# Reading the interface between a minibinder and an avian Ig-like domain

The starting design is an 80-residue helical minibinder that lays its second helix across strands and loops of its target, an Ig-like domain-containing protein from birds. All structures and outcomes here are computed predictions, and none comes from an experiment.

Target sequence: DIHQVSPSILILLSAFCPGEPDTTCQAFVGETVILPCNVTSSGELDLSNSKLYWQKESVLVHFFHNGADSLDYQDMNYHDRTSLFLDEVKHGNFSLQLSNVRLDDTAVYTFPLSCLEVFKEYEVKFWMDF

Starting design: QNFKPEDPGALEEVLKMSEKEFDSFRKNYEFFKGENEEGMEKLAKNKSLSPEQRAEAKALLDEKQKKADLMEEHIRKRLQ

At the centre, binder F31 and F32 rest on a largely hydrophobic patch around target Y53 and L60. To one side, binder S24 hydrogen-bonds to target D75 and the backbone of M76. To the other, binder E35 and E38 form salt bridges with target K51, as binder K42 does with target E117. The binder's third helix reaches target W127 and F130.

Substitutions always refer to the binder. Each candidate is made from, and compared with, the running best, which is initially the starting design.

## The charged flanks of helix 2

What does K27W do to a position where lysine lies against target Y73? Predicted binding is far weaker. The binder cannot be placed reliably, perhaps because a rigid ring fits poorly where a slender, flexible chain fits well.

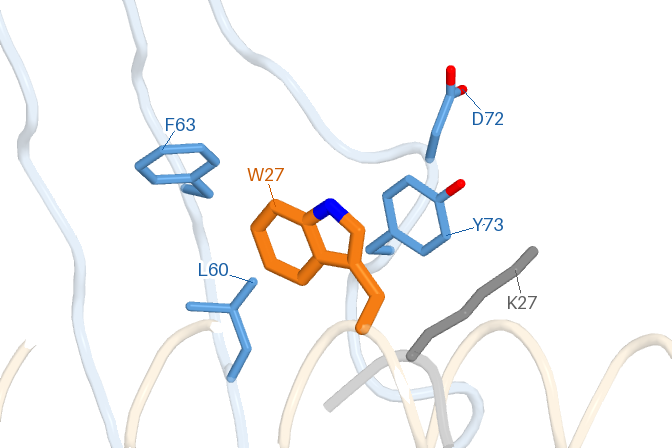
K27W near target L60, F63, D72 and Y73, with the old side chain gray, the new one orange and the target's residues blue. Only one of the repeated predictions is pictured each time, with dashes for its possible hydrogen bonds; only those that persist from model to model count as bonds in the text.

How do K20Y, K42D and L43F fare together, given that K20 touches target M76, K42 pairs with target E117, and both K42 and L43 touch target W127? The modelled interface deteriorates sharply, leaving no dependable pose. Aspartate may repel target E117, although the other substitutions could share the blame.

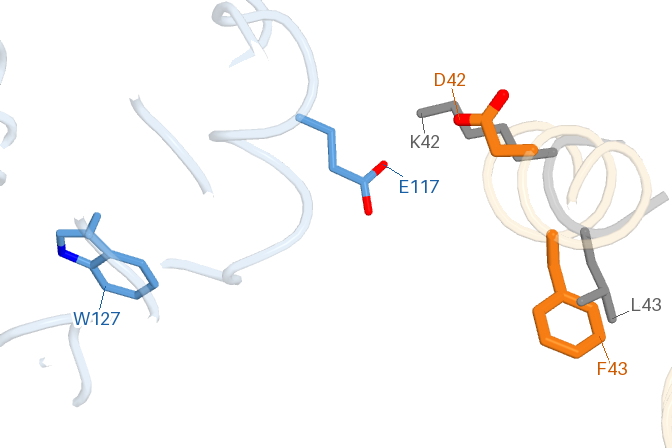
K42D and L43F beside target E117 and W127.

Can histidine, in K27H, take the lysine's place against target Y73? This candidate is far inferior by the score, and its placement is uncertain. Since both a small ring and a large one fare badly, lysine's reach or charge probably matters here.

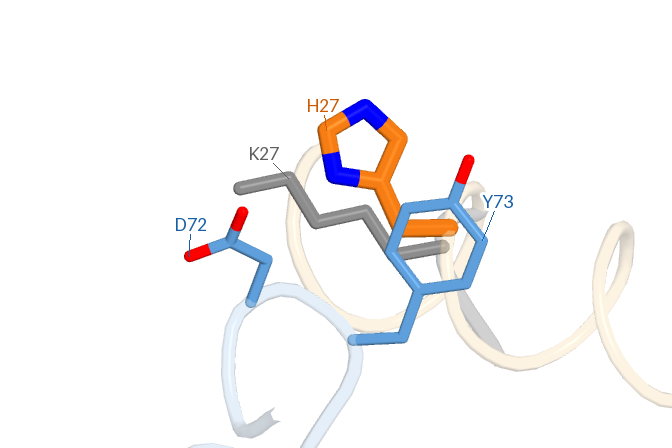
K27H beside target D72 and Y73.

What follows when E35W replaces the glutamate that pairs with target K51 and leans on target Y53? The result is expected to be a much weaker binder. No clear pose emerges, plausibly because tryptophan removes the salt bridge while adding bulk.

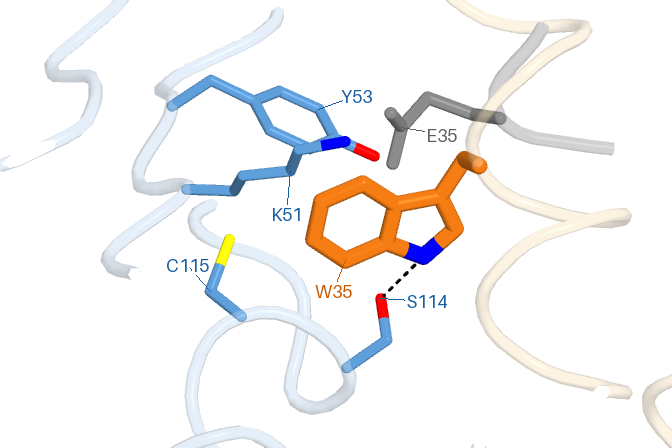
E35W among target K51, Y53, S114 and C115.

## Helix 3 and the aromatic centre

Does L60Q matter, where the binder's leucine contacts target F130? Predicted binding is about the same, and the substitution is not kept. Glutamine makes no lasting contact with the target, which suggests that this peripheral packing contributes little.

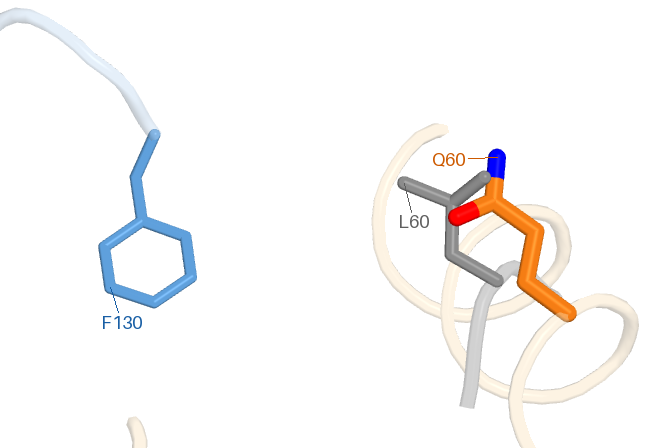
Binder L60Q near target F130.

How does F32L affect the spot where phenylalanine nestles among target Y53, Q55, S58, V59 and L60? The modelled interface deteriorates greatly, with no trustworthy placement. Leucine is still hydrophobic, so the site appears to need the shape of the flat ring as well.

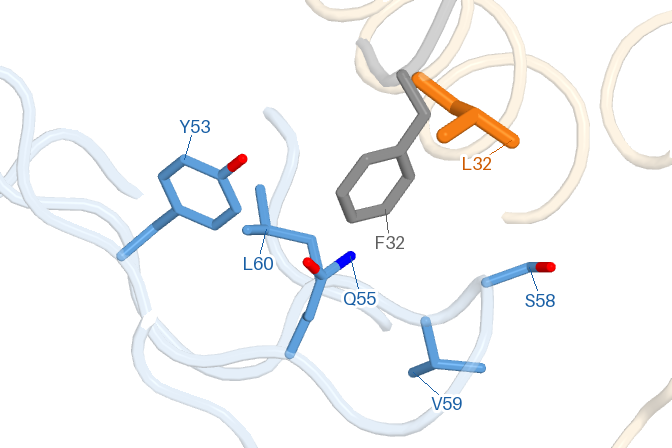
F32L with target Y53, Q55, S58, V59 and L60.

What comes of combining F31I, L43T and L61S, when F31 sits on target Y53, L60 and F63, L43 meets target W127, and L61 has no regular partner? Predicted binding is much weaker, and the pose is unresolved. All three substitutions reduce hydrophobic surface, which might cost packing against the target or within the binder, but their effects cannot be separated.

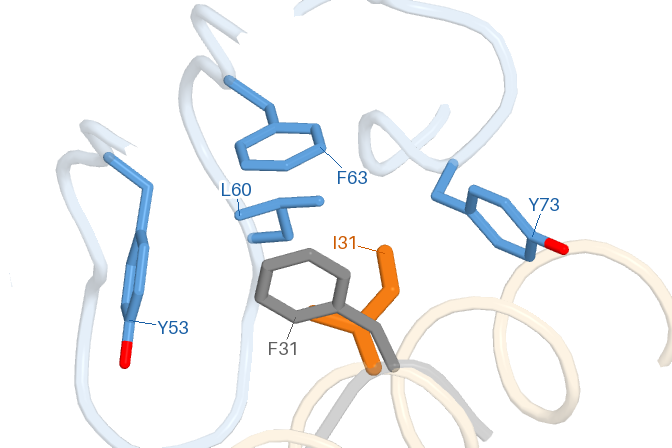
F31I laid onto the earlier design's pose, with target Y53, L60, F63 and Y73.

Does K64Y make a difference at a lysine with no persistent target contact? By the score it is far inferior, and the binder finds no convincing position. The contacts do not explain this loss.

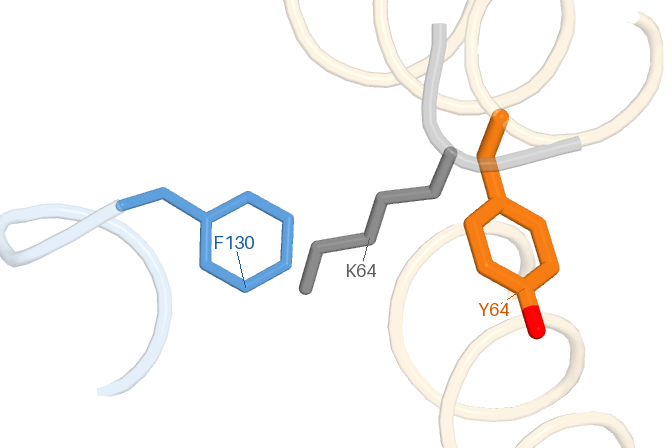
K64Y laid onto the earlier design's pose, near target F130.

What about K64M, which gives that same unengaged position a flexible side chain? It is expected to bind far more weakly, again without a reliable pose. Both replacements remove a positive charge, so overall charge or the behaviour of helix 3 may be involved.

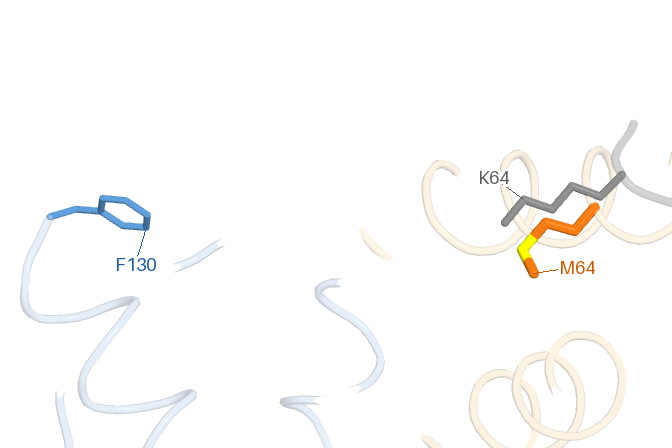
K64M near target F130.

## The N-terminal loop and the rim

What happens with P5F, at a loop proline that has no stable hold on the target? The modelled interface improves, and this candidate becomes the running best. Binder F5 now lies against target S58, and binder E21 gains contact with target M76. The ring probably extends the packed surface beside the aromatic centre.

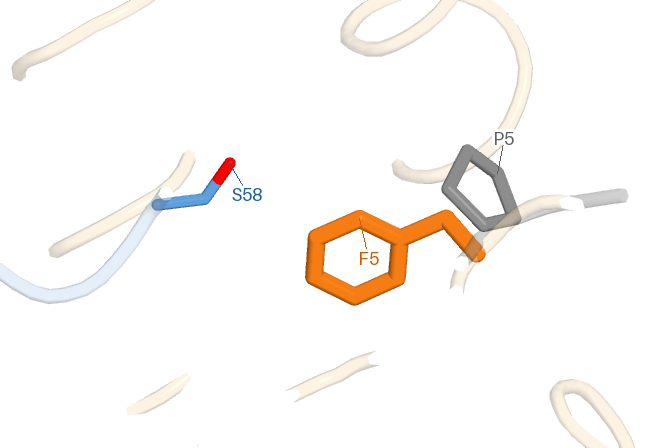
P5F beside target S58.

How do N2W, S24R and N46M act together, where N2 touches target K56, S24 hydrogen-bonds to target D75 and the M76 backbone, and N46 has no consistent contact? Predicted binding is far weaker, and no pose can be trusted. Arginine may be too long for serine's close-range bonds, though it is not tested alone.

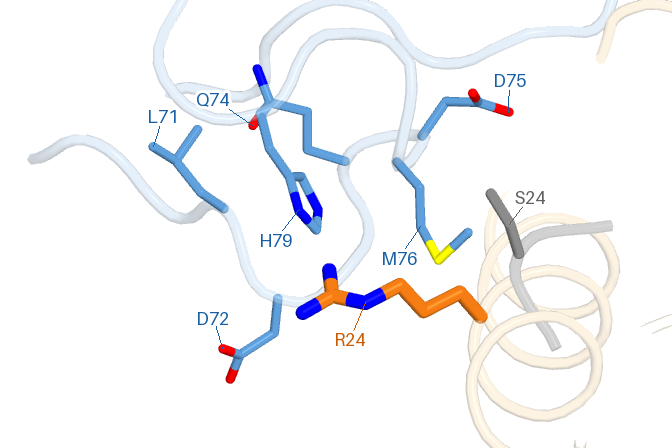
S24R among target L71, D72, Q74, D75, M76 and H79.

What is the effect of Q1M, K20E and Q53E, when Q1 grazes target V59 and N77, K20 rests on target M76, and binder Q53 lacks a steady partner? The candidate is superior by the score, so all three join P5F in the running best. M1 and E20 keep much the same contacts, while binder E53 forms a salt bridge with target K125. That pairing is a plausible contributor, but the gain belongs to the set.

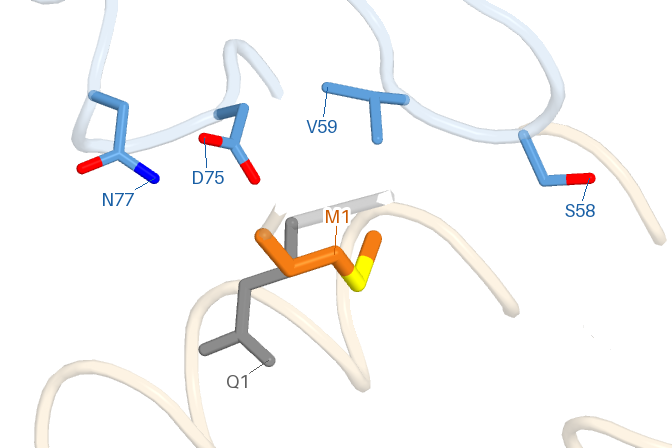
Q1M near target S58, V59, D75 and N77.

Where do N2L, S24Q and A68L lead, with N2 now skimming target D104, S24 bonded to target D75 and M76, and A68 making no regular contact? The modelled interface deteriorates severely. Binder L2 brushes target E57, binder L68 stays unengaged, and Q24 touches target D75 without serine's hydrogen bonds. Losing those bonds may outweigh new contacts from binder N46 to the target K125 backbone and from binder A57 to target F126.

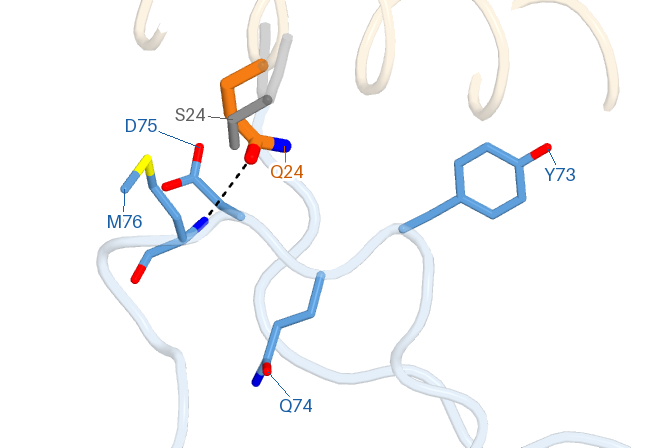
S24Q beside target Y73, Q74, D75 and M76.

And if N2L and S24Q, at those same sites, come with F32W, which enlarges the ring seated by target Y53, V59 and L60? This combination is expected to be a far weaker binder. Its placement is unclear, so disruption at position 24, position 32 or both is only an inference.

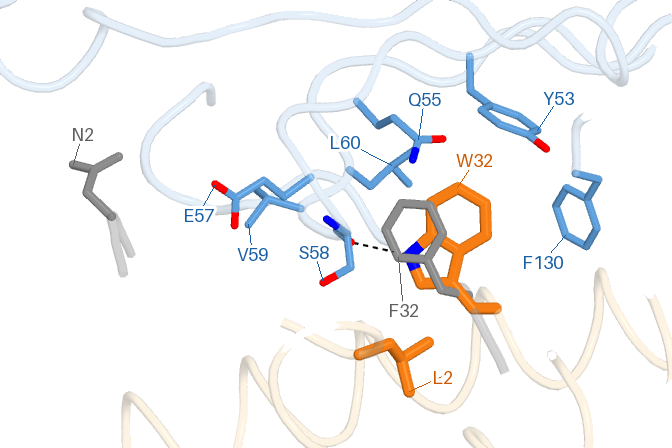
F32W and N2L with target Y53, Q55, E57, S58, V59, L60 and F130.

## The far end of helix 3 and the middle of helix 2

Can H74L have an effect when the histidine keeps no steady contact with the target? Predicted binding is stronger, and the substitution is carried into the running best. The leucine has no regular target partner either, but binder L43 and N46 now meet target F126. The benefit seems indirect, perhaps through a steadier helix or better packing within the binder.

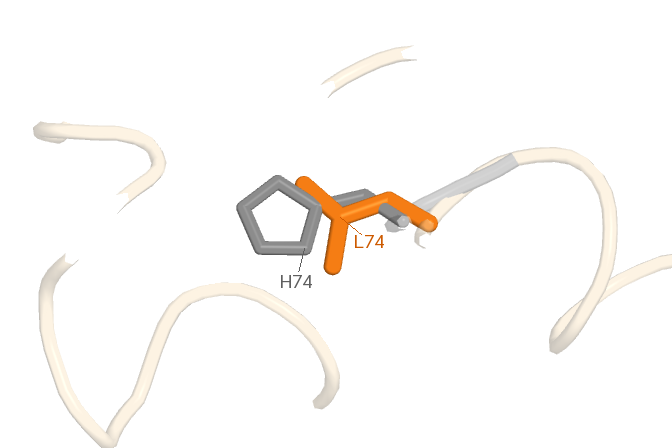
H74L, with no target residue close enough to be drawn.

What does F32W do alone, replacing the phenylalanine that contacts target Y53, Q55, S58, V59 and L60? It is far inferior by the score. Tryptophan hydrogen-bonds to the target S58 backbone but loses target V59. Hydrogen bonds also vanish from binder K27 to the target D72 backbone, from binder N28 to target D75, and from binder E35 to target Y53. The larger ring may nudge helix 2 out of place.

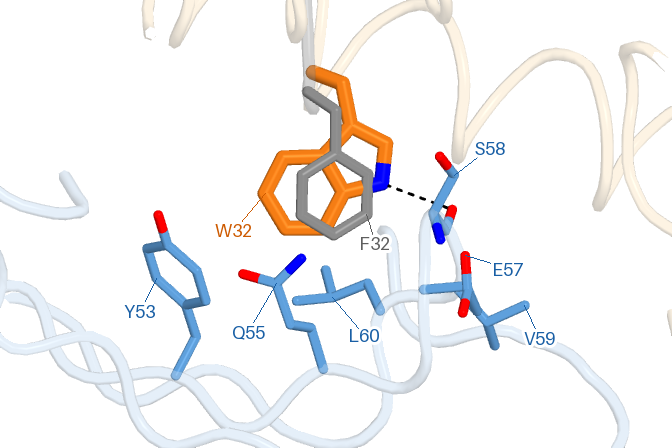
F32W with target Y53, Q55, E57, S58, V59 and L60.

How do N2R, N28K and F31W fare, where N2 grazes target D104, N28 touches target V59 and bonds to target D75 and the L60 backbone, and F31 covers target Y53, L60 and F63? Predicted binding is much weaker, with no credible pose. Lysine probably cannot reproduce the amide's hydrogen bonds, and tryptophan may crowd the centre, but neither effect is isolated.

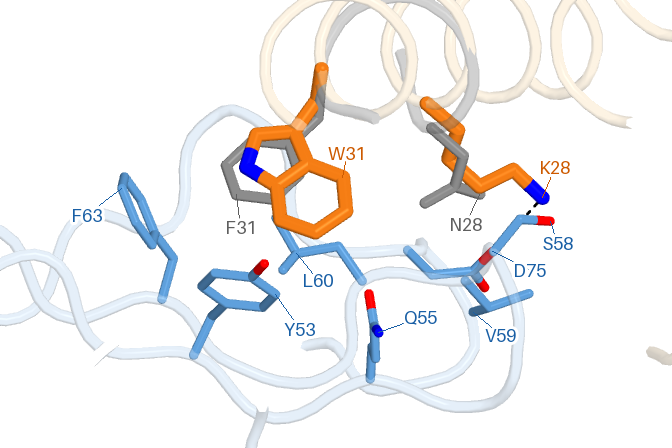
F31W and N28K with target Y53, Q55, S58, V59, L60, F63 and D75.

Can F32H supply a smaller, polar ring for phenylalanine's seat among target Y53, Q55, S58, V59 and L60? The modelled interface deteriorates markedly. Histidine keeps only target S58, bonding to its backbone, and the hydrogen bonds lost with F32W disappear again. New contacts from binder N28 to that backbone and from binder K42 to target F126 do not compensate. Taken with leucine and tryptophan, this suggests a site matched to phenylalanine's size and nonpolar face.

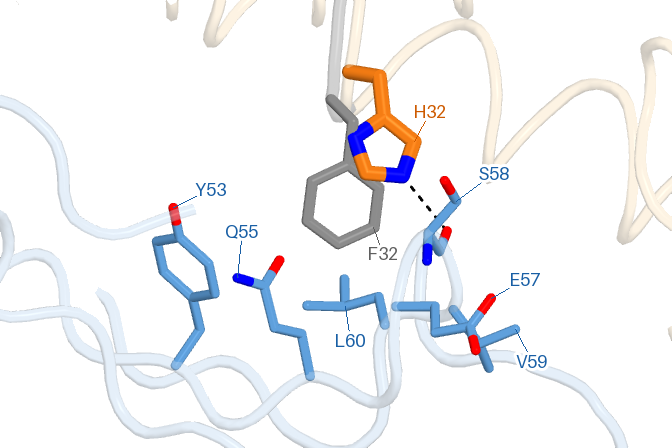
F32H with target Y53, Q55, E57, S58, V59 and L60.

## The whole interface

The best design carries Q1M, P5F, K20E, Q53E and H74L. It is expected to be a far stronger binder than the starting design, and its interface is modelled with confidence.

Final design: MNFKFEDPGALEEVLKMSEEEFDSFRKNYEFFKGENEEGMEKLAKNKSLSPEERAEAKALLDEKQKKADLMEELIRKRLQ

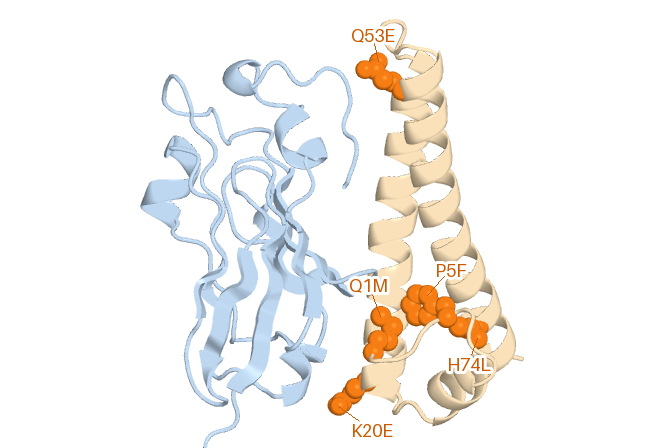
The final complex, with the target pale blue, the binder pale orange and the side chains that differ from the start as orange spheres.

The predictions favor a binder whose second helix carries the interface, with phenylalanines at 31 and 32 on the patch around target Y53 and L60. Beside them, they favor lysine at 27 along target Y73 and glutamate at 35 facing target K51. Short hydrogen-bonding side chains at 24 and 28 appear to suit target D75 and the nearby backbone, and a positive charge at 42 complements target E117. The evidence is firmest for binder positions 27, 32 and 35, since the others change only in combinations.

Predicted gains come from outside this centre: an aromatic residue at binder position 5, leucine at 74, and methionine at 1 together with glutamates at 20 and 53. The predictions argue against resizing the central rings, putting rings at 27 or 35, lengthening the side chains at 24 or 28, and replacing binder K64, which appears to matter even without a lasting target contact.